Designing a nanobody against a bacterial methyltransferase

The target is a methyltransferase from Gammaproteobacteria, possibly a single domain of the full protein. The binder is a nanobody of 125 residues.

Target sequence: MADTAAQSTEFQQLAESAQRSAEHIQRNEYRHPAQTLQFFGIKPDMSVLEIWPGHGWYTEILAPFLKEQGKLTLAQFRHNDGSLKDDRSIFWARVSERLAQRIADNAEYFGTPDMIELDPPLFYPQQNEQYDMVLTFRNAHIWNEDGNLFATLQSIFAALKPGGILGMVEHRAARLSDISSSAVEGYLDESYVIEAAELAGFTLMESSELNANPADTKNYPKGVYALPPTLAMGNYNKAEYLKIGESDRMTLKFIKPEQ

Starting nanobody: QVQLVESGGGSVQAGGSLRLSCAASGNTDSLKLMGWFRQGPGKEREGVASIYKEDGFTYYTDSVKGRFTISQDNAKNTIYLQMNSLKPEDTAMYFCAGNENEYYFFGDPNAYYYWGRGTQVTVSS

Predicted starting complex, target first:
């Protein structure tokens, strides 16, 4: 039997690593990274794909955990070759380049993760049955907004080995009965996500309320982006948004069936 | 907290140049994005140019591309706006702004936490 207490302690130590900024560590109380990774069942000898790592918030924990016995691969945002026109794509391409450079400059800590790209709905290069686990944190709402949720889930399914795990954390919309009156930017309905993943071939293994936040009222002018860490409303209502912390989130563990 | 103080405004003939400065003081380590906004007569405040402190990446609104240059001197906690080929349409109160977060709301004044008091730029025809 694996010692889950020892592994939980390791994740808690990695979550407090000196390589992490105070800003990133402050989010631990809202994101529960040790418990979240424990819930997904990650092992140190796994081949793991992290999708759209952003500023590397989870990468800072995953990379040192996997570097000795396993393998981390990062699916970055599409790089900016001069063809990107929208602010969101340009911004995330910049963030991806900065993370890649930081990882290269700190290889003692991060090891040497492989880098690929996800330009929804496809990976570049194509990924087929290479991973024990795929992890995605707060990305699926973007795929859905762009009309790519189902097709991206199909690409993830293909990338996983039979018996592989998809771990997902995502901003959770209000109940479906309210969705037509309160469709708010950045939130995604939990039942809808589960149905899309099941249609793509996954089976829901377990869900958790670990990242739930009942204080999130989901009714802000800029949707989820009003909340920390983004605070897209600037000084408007900032104290209230800081009290809320981070959004209410679904935490879903899916399995690709053995065949 | 952070205080932002602009300087370098003034009057200039069309075709001329001005250089604005914005000095940041206080807890400047918290700043990640700085930029320039302007508000012309009867107009809403609009983004002009922004710069990310850590890597120097810049963003410009279309109407100033090729004419204005934003730059920084991190040792002095100062950003600059070099304005060349000025037009009467550039007449505005220019504001320095700062943000503690990195996100792609470059031109949305509501997303910025810190503001200077502004410096007037007047371009005569």
């Amino acid at each position: 039997m694996a010692d889950t207490a020892a592994q939980s302690t390791e994740f808690q130590q990695l979550a407090e690593s000196a390589q992490r900024s105070a800003e990133h560590i402050q989010r631990n109380e809202y994101r529960h990274p040790a418990q979240t990774l424990q819930f997904f069942g990650i092992k140190p000898d796994m081949s793991v794909l992290e999708i759209w790592p952003g500023h590397g918030w989870y990468t800072e924990i995953l990379a040192p955990f996997l570097k000795e016995q396993g393998k981390l691969t990062l699916a970055q945002f599409r790089h900016n070759d001069g063809s990107l026109k929208d602010d969101r794509s340009i911004f995330w391409a910049r963030v991806s380049e900065r993370l890649a450079q930081r990882i290269a400059d700190n290889a003692e800590y991060f090891g040497t993760p492989d880098m690929i790209e996800l330009d929804p709905p496809l990976f570049y290069p194509q990924q087929n049955e290479q991973y024990d686990m795929v992890l995605t944190f707060r990305n699926a709402h973007i795929w859905n907004e762009d009309g790519n949720l189902f097709a991206t889930l199909q690409s993830i399914f293909a990338a996983l080995k039979p018996g592989g795990i998809l771990g997902m954390v995502e901003h959770r919309a209000a109940r479906l009965s309210d969705i037509s009156s309160s469709a708010v930017e950045g939130y995604l309905d939990e039942s809808y996500v589960i149905e899309a993943a099941e249609l793509a071939g996954f089976t829901l293994m377990e869900s958790s309320e670990l990242n739930a936040n009942p204080a999130d009222t989901k009714n802000y002018p800029k949707g989820v982006y009003a909340l920390p860490p983004t605070l897209a409303m600037g000084n408007y209502n900032k104290a209230e948004y800081l009290k809320i912390g981070e959004s209410d989130r679904m935490t879903l563990k899916f399995i690709k069936p053995e065949q | 907290q952070v205080q932002l103080v602009e300087s370098g405004g003034g009057s200039v003939q069309a075709g001329g140049s001005l250089r604005l400065s914005c000095a940041a003081s206080g807890n400047t380590d918290s700043l990640k994005l700085m930029g320039w906004f302007r508000q012309g007569p009867g107009k809403e405040r609009e983004g002009v140019a922004s710069i990310y402190k850590e890597d120097g990446f810049t963003y410009y609104t279309d109407s100033v591309k090729g004419r204005f240059t934003i730059s920084q001197d991190n040792a002095k906690n100062t950003i600059y706006l070099q304005m060349n080929s000025l037009k009467p349409e550039d007449t505005a109160m220019y504001f320095c702004a700062g943000n503690e977060n990195e996100y792609y709301f470059f031109g949305d004044p509501n997303a910025y936490y810190y503001w200077g008091r502004g410096t007037q730029v007047t371009v005569s025809s």

Numbering is sequential along each chain, with no antibody scheme applied. The site includes a helical stretch of the target from Asp87 to Arg98 and a region, largely loop, from Lys222 to Lys238. At the start, the nanobody's CDR2 lies against the helix, CDR3 reaches both regions, and Lys32 in CDR1 forms a salt bridge with the target's Glu23.

Every structure and outcome here comes from computer prediction, and none has been measured. Each variant is compared with the baseline, the best design up to that point, and all edits are to the nanobody.

1. What happens when Tyr103 goes to Asp and Tyr104 to Gln, both in CDR3? The variant is predicted to bind more weakly, and the baseline stays. Tyr103 rests against the target's Phe91, Tyr225 and Thr230, and Tyr104 against its Asp87, Arg88 and Phe91. With both rings gone, the model cannot place the nanobody reliably. Smaller polar groups probably cover this partly aromatic surface poorly, though the two edits cannot be separated.

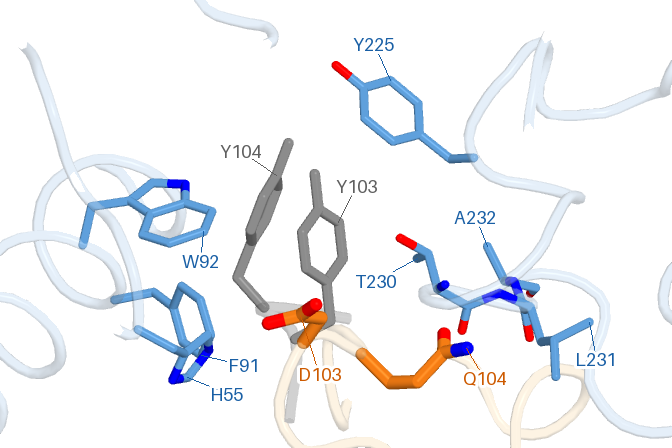
Tyr103 to Asp and Tyr104 to Gln, laid onto the earlier pose near the target's Phe91, Tyr225 and Thr230, with old side chains gray, new ones orange and target residues blue. Here and below, any dashes link polar atoms that lie close in one sampled model; a bond that most other predictions lack is treated as absent in the text.

2. And if Tyr52 in CDR2 goes to Phe while Tyr104 goes to Gly? Predicted binding is about the same, so neither edit is kept. Gly104 only grazes the target, and the pose shifts. Phe52 keeps the target's Phe91 but exchanges Arg94 for His55 and Arg98. The nanobody's Phe57 and Thr58 find new contacts, which may offset the missing ring and the salt bridges lost by its Glu54 and Asp55.

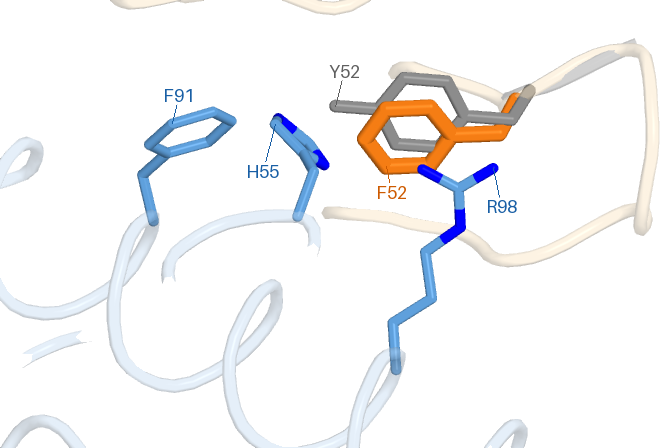
Tyr52 to Phe, with the old binder laid onto the new pose, beside the target's His55, Phe91 and Arg98.

3. What about Tyr52 to Phe together with Asn110 to Gly in CDR3? Predicted affinity is higher, and this becomes the baseline. Phe52 meets the target's Phe91 and Arg94 just as tyrosine did, and Gly110 keeps the backbone hydrogen bond to its Gly234, which needs no side chain. The nanobody's Tyr59 gains a hydrogen bond to the target's Asp87, but contacts at the edited positions do not explain the gain.

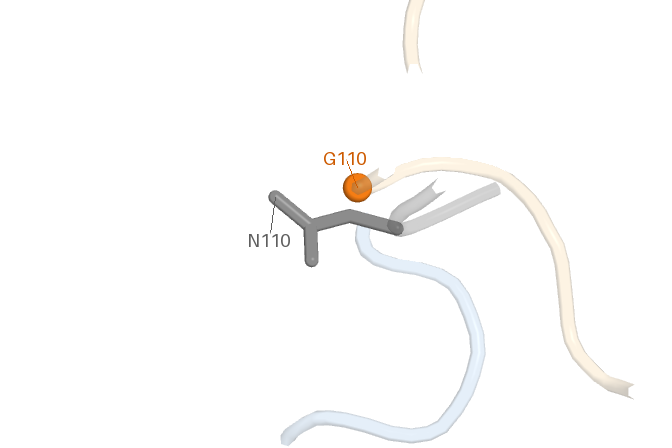
Asn110 to Gly, with no target residue close enough to be drawn.

4. How does Asp55 to Glu, in CDR2, change things? It is predicted to destabilize the complex and is dropped. Either acid forms salt bridges with the target's Arg94 and Arg98. Elsewhere, however, the nanobody's Tyr59 loses its packing against the target's Asp87, and its Glu100 loses a bridge to Lys238. The extra methylene may reach the same arginines at the cost of the fit around them.

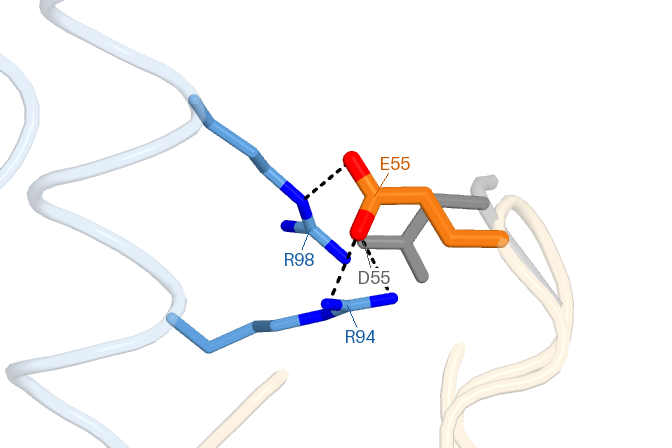
Asp55 to Glu beside the target's Arg94 and Arg98.

5. What follows from Tyr113 to Glu in CDR3? This variant is predicted to bind more tightly and takes over as the baseline. Tyrosine merely lies against the target's Lys238, whereas glutamate forms a salt bridge with it, while keeping the contact with Gly234 and the backbone hydrogen bond to Asn235. The nanobody's Glu100 gives up its own bridge to that lysine, so position 113 seems the better place for the charge.

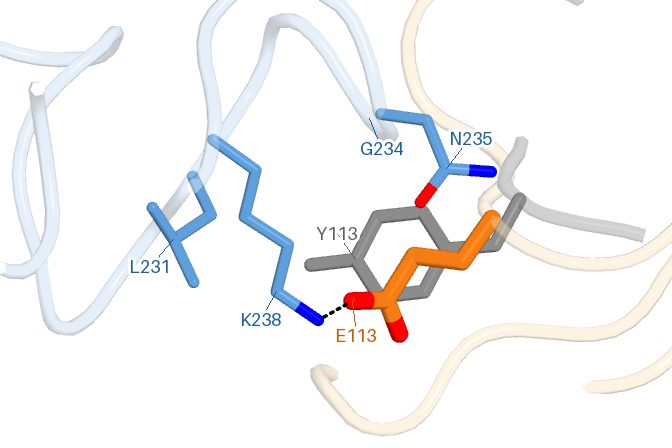
Tyr113 to Glu among the target's Leu231, Gly234, Asn235 and Lys238.

6. Suppose Phe52 goes to Ser, Tyr103 to Phe and Asp108 to Leu: what then? Predicted affinity hardly moves, and the baseline stands. Phe103 keeps the tyrosine's contacts with the target's Phe91, Trp92, Tyr225 and Thr230, suggesting that the hydroxyl is dispensable. Ser52 only brushes the target's Arg94, and Leu108 replaces a salt bridge to its Lys222 with packing. A new backbone hydrogen bond from the nanobody's Ala111 to the target's Ala232 may help balance the losses.

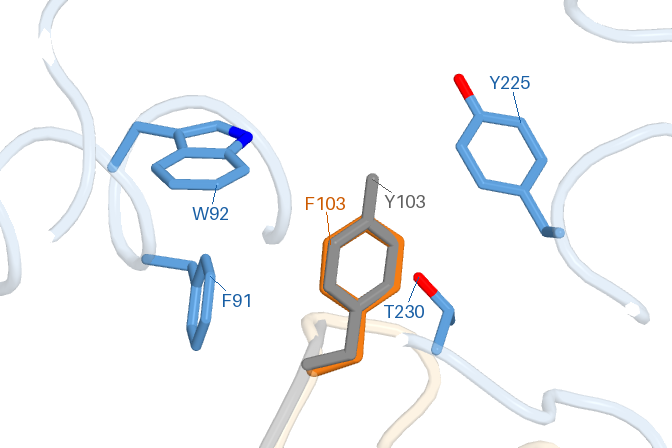
Tyr103 to Phe among the target's Phe91, Trp92, Tyr225 and Thr230.

7. Where do Tyr104 to Asp and Asp108 to Asn take us? Predicted binding is weaker, so both are discarded. Asp104 makes no lasting contact where the ring covered the target's Asp87, Arg88 and Phe91, and an acid may be unwelcome near Asp87. Neutral Asn108 loses the salt bridge to the target's Lys222. Either loss could contribute.

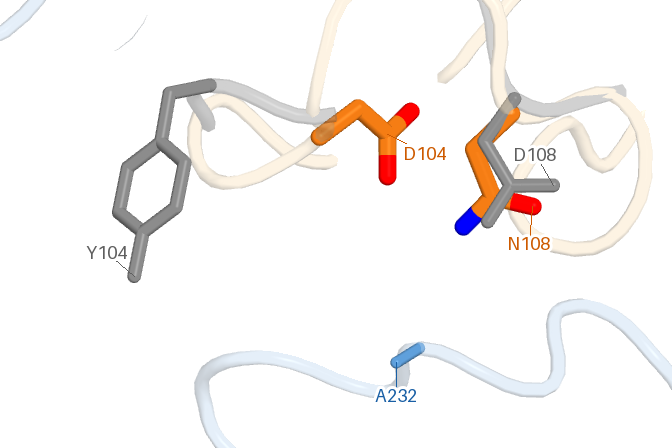
Tyr104 to Asp and Asp108 to Asn, with the old binder laid onto the new pose, near the target's Ala232.

8. What is the effect of Glu54 to Asp, Glu102 to Gln and Tyr112 to Ile? Together they are predicted to destabilize the complex, leaving the baseline in place. Asp54 bridges to the target's Arg94 as well as Arg98, but uncharged Gln102 loses its bridge to Arg94. Position 112 is marginal with either residue. The nanobody's Tyr103 and Phe105 also come away from the target's Tyr225, so the cost may be spread across CDR3.

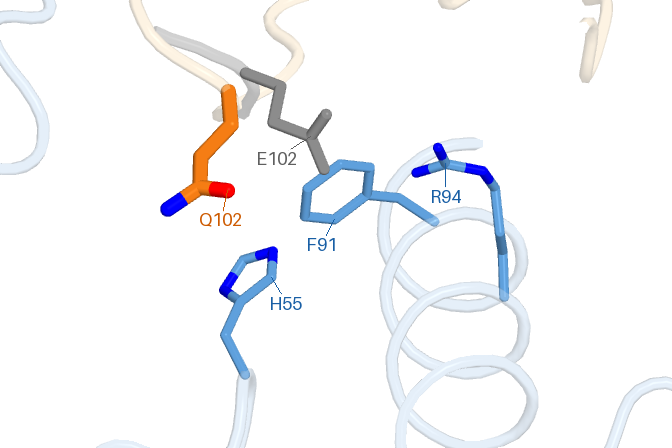
Glu102 to Gln near the target's His55, Phe91 and Arg94.

9. How does the design fare with Phe105 to Lys and Phe106 to Met in CDR3? Predicted binding is stronger, and the baseline takes both edits. Yet Lys105 gives up the ring's contacts with the target's Tyr225 and Ala232, and Met106 leaves Asp87 and only skims Phe91. The gains lie elsewhere: the nanobody's Phe57, Asn101 and Glu102 now engage the target's Phe91, Leu231 and His55, respectively. Removing the bulky rings perhaps lets these other residues settle closer.

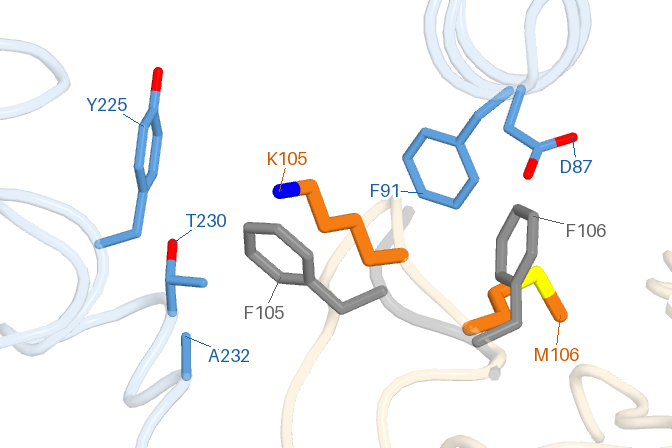
Phe105 to Lys and Phe106 to Met, with the target's Asp87, Phe91, Tyr225 and Ala232.

10. What if Glu100 goes to Arg, Asn101 to Tyr and Glu113 to Asp? The variant is predicted to bind far more weakly and is set aside. Arg100 hydrogen-bonds to the target's Asn235 but brings a positive charge close to its Lys238, and Asp113 no longer bridges to that lysine. Tyr101 keeps the contact with the target's Leu231, while the nanobody's Gly110 loses its backbone bond to Gly234. Repulsion and the lost bonds plausibly add up.

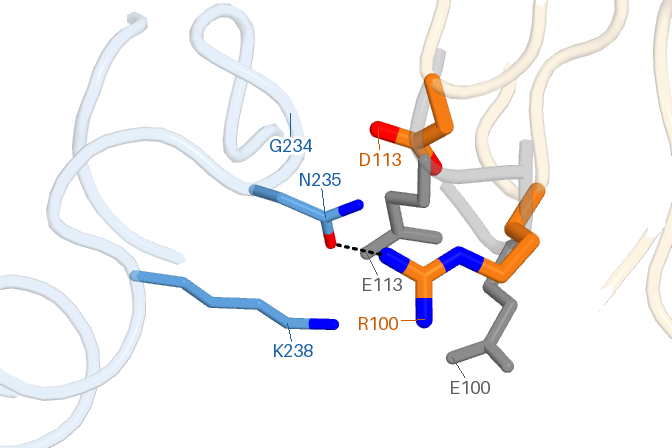
Glu100 to Arg and Glu113 to Asp beside the target's Gly234, Asn235 and Lys238.

11. What does Glu113 to Asp do alone? Predicted affinity is much lower, and the baseline keeps glutamate. Aspartate holds the salt bridge to the target's Lys238 and the backbone bond to Asn235, but no longer lies snugly against Gly234 and Asn235. The nanobody's Phe57, Asn101 and Glu102 lose packing too. In this setting, the shorter acid may reach the lysine only by disturbing the wider fit.

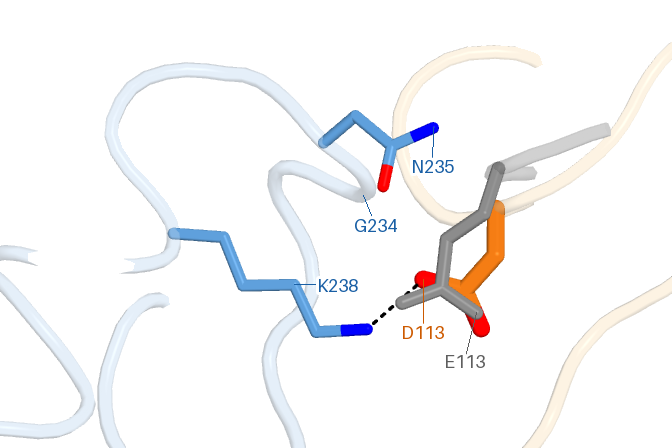
Glu113 to Asp with the target's Gly234, Asn235 and Lys238.

12. And Glu113 to Asp combined with Leu33 to Tyr in CDR1 and Tyr104 to Trp? The combination is predicted to stabilize the complex, and all three edits enter the baseline. The larger ring of Trp104 adds the target's Asp87 to contacts with Arg88 and Phe91. Asp113 behaves as it did alone, and position 33 stays off the target, while the nanobody's Glu102 loses its bridge to Arg94. Since Asp113 alone is costly, its companions presumably more than compensate, through tryptophan's broader face, an indirect effect of Tyr33, or both.

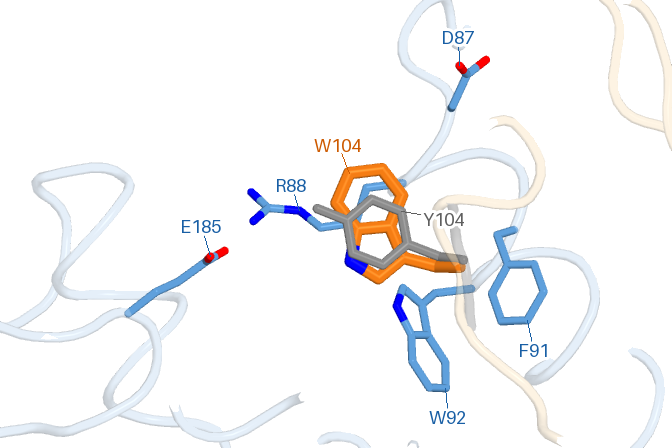
Tyr104 to Trp among the target's Asp87, Arg88, Phe91, Trp92 and Glu185.

13. What comes of Glu54 to Asp with Tyr112 to Phe? Predicted binding is essentially unchanged, and so is the baseline. Asp54 again reaches the target's Arg94 in addition to Arg98, while either ring at 112 only grazes its Gly234. The added salt bridge brings no evident benefit, perhaps because the nanobody's Asp55 already pairs with both arginines.

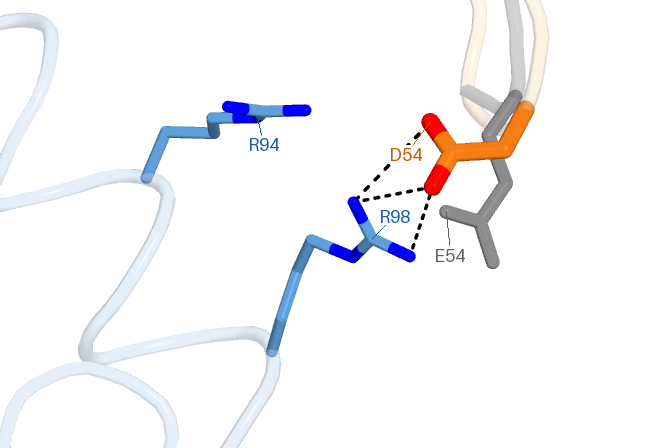
Glu54 to Asp facing the target's Arg94 and Arg98.

14. How about Phe57 to Leu in CDR2? Predicted binding is far weaker, so phenylalanine stays. The ring spans the target's Ile90, Phe91 and Arg94, whereas leucine reaches only Arg94. The salt bridge from the nanobody's Lys32 to the target's Glu23 also disappears. Being hydrophobic is apparently not enough here: this face of the helix seems to need a broad, flat side chain.

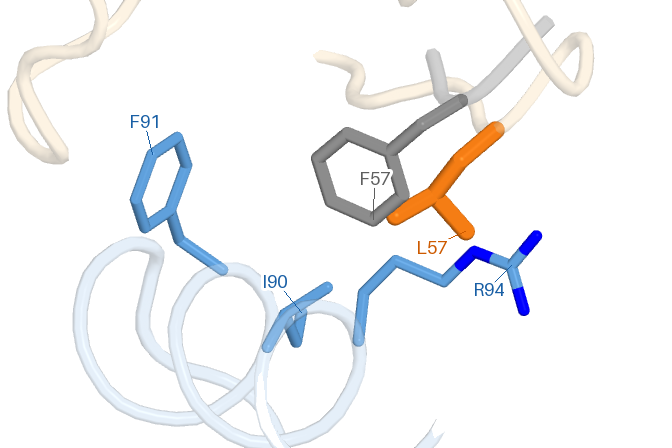
Phe57 to Leu against the target's Ile90, Phe91 and Arg94.

15. What happens with Phe52 to Tyr and Tyr112 to Phe? The pair is predicted to destabilize the complex greatly, and is not kept. Tyr52 moves from the target's Arg94 to its Phe91, and the nanobody's Phe57 loses its own hold on Phe91. Phe112 remains marginal and was tolerated in variant 13, so suspicion falls on Tyr52, which may crowd Phe57 in this design.

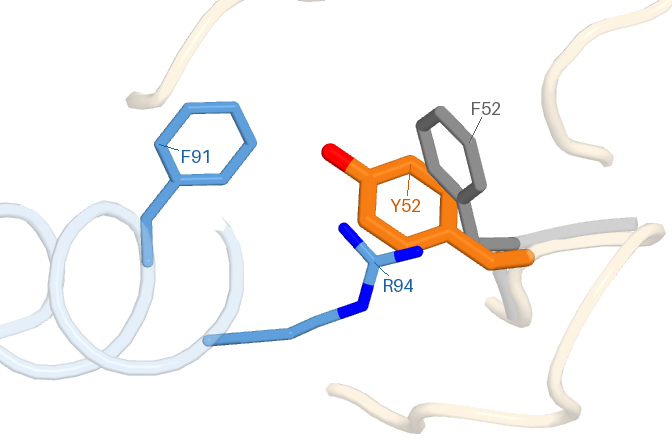
Phe52 to Tyr near the target's Phe91 and Arg94.

16. And what of Asp55 to Ile, Tyr59 to Leu and Asn101 to Arg? Predicted affinity is far lower, and the baseline holds. The edits remove the acid paired with the target's Arg94 and Arg98, the ring against its Asp87 and the small amide beside its Leu231. No dependable binding arrangement emerges. Losing an acid and adding a base probably suits this positively charged site badly, but no single edit can be blamed.

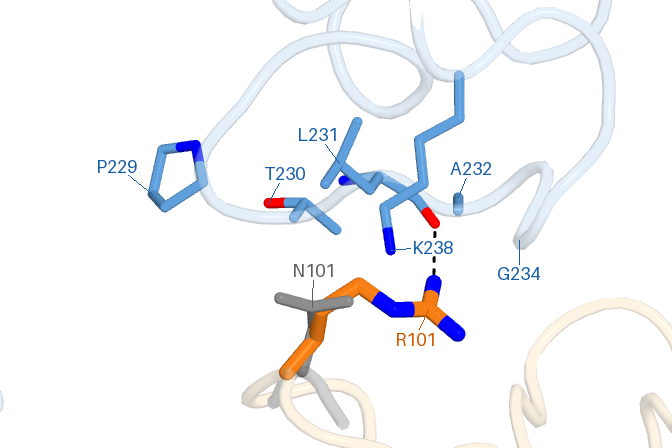
Asn101 to Arg near the target's Thr230, Leu231, Ala232 and Lys238.

The best design overall is variant 12, which has a confidently modelled interface and is predicted to bind far more tightly than the start. It carries Leu33 to Tyr, Tyr52 to Phe, Tyr104 to Trp, Phe105 to Lys, Phe106 to Met, Asn110 to Gly and Tyr113 to Asp.

Final nanobody: QVQLVESGGGSVQAGGSLRLSCAASGNTDSLKYMGWFRQGPGKEREGVASIFKEDGFTYYTDSVKGRFTISQDNAKNTIYLQMNSLKPEDTAMYFCAGNENEYWKMGDPGAYDYWGRGTQVTVSS

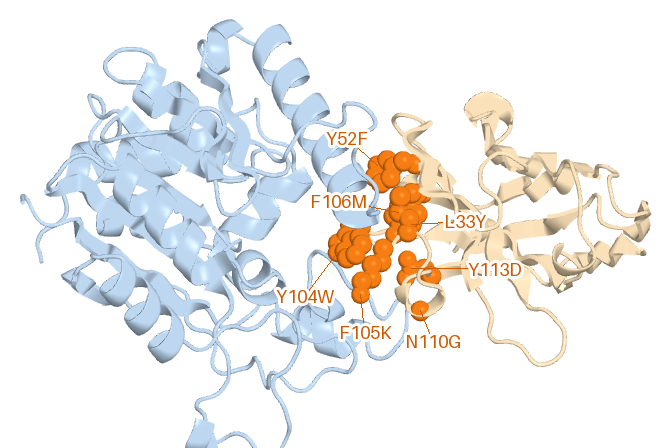
The whole final complex, with the target pale blue, the nanobody pale orange and side chains that differ from the start as orange spheres.

So what does this target want from a binder? The predictions favor aromatic cover around its Phe91: Phe at nanobody position 57, a large ring such as Trp at 104, and Tyr or Phe at 103 toward the target's Tyr225 and Thr230. At 52 they lean toward Phe over Tyr, while rings at 105 and 106 can be spared.

They also favor acids opposite the target's basic residues, with nanobody Asp55 and either acid at 54 facing Arg94 and Arg98, and an acid at 113 facing Lys238. Glu does better at 113 in the direct comparison, and Asp succeeds only alongside Tyr33 and Trp104. Backbone hydrogen bonds from nanobody positions 110, 111 and 113 secure the target's loop from Ala232 to Asn235.

The predictions argue against shrinking Phe57, lengthening Asp55 and, less directly, placing polar residues at 103 and 104 or arginine near the target's Lys238. Even an edit that preserves a salt bridge can lower predicted affinity when the surrounding fit changes.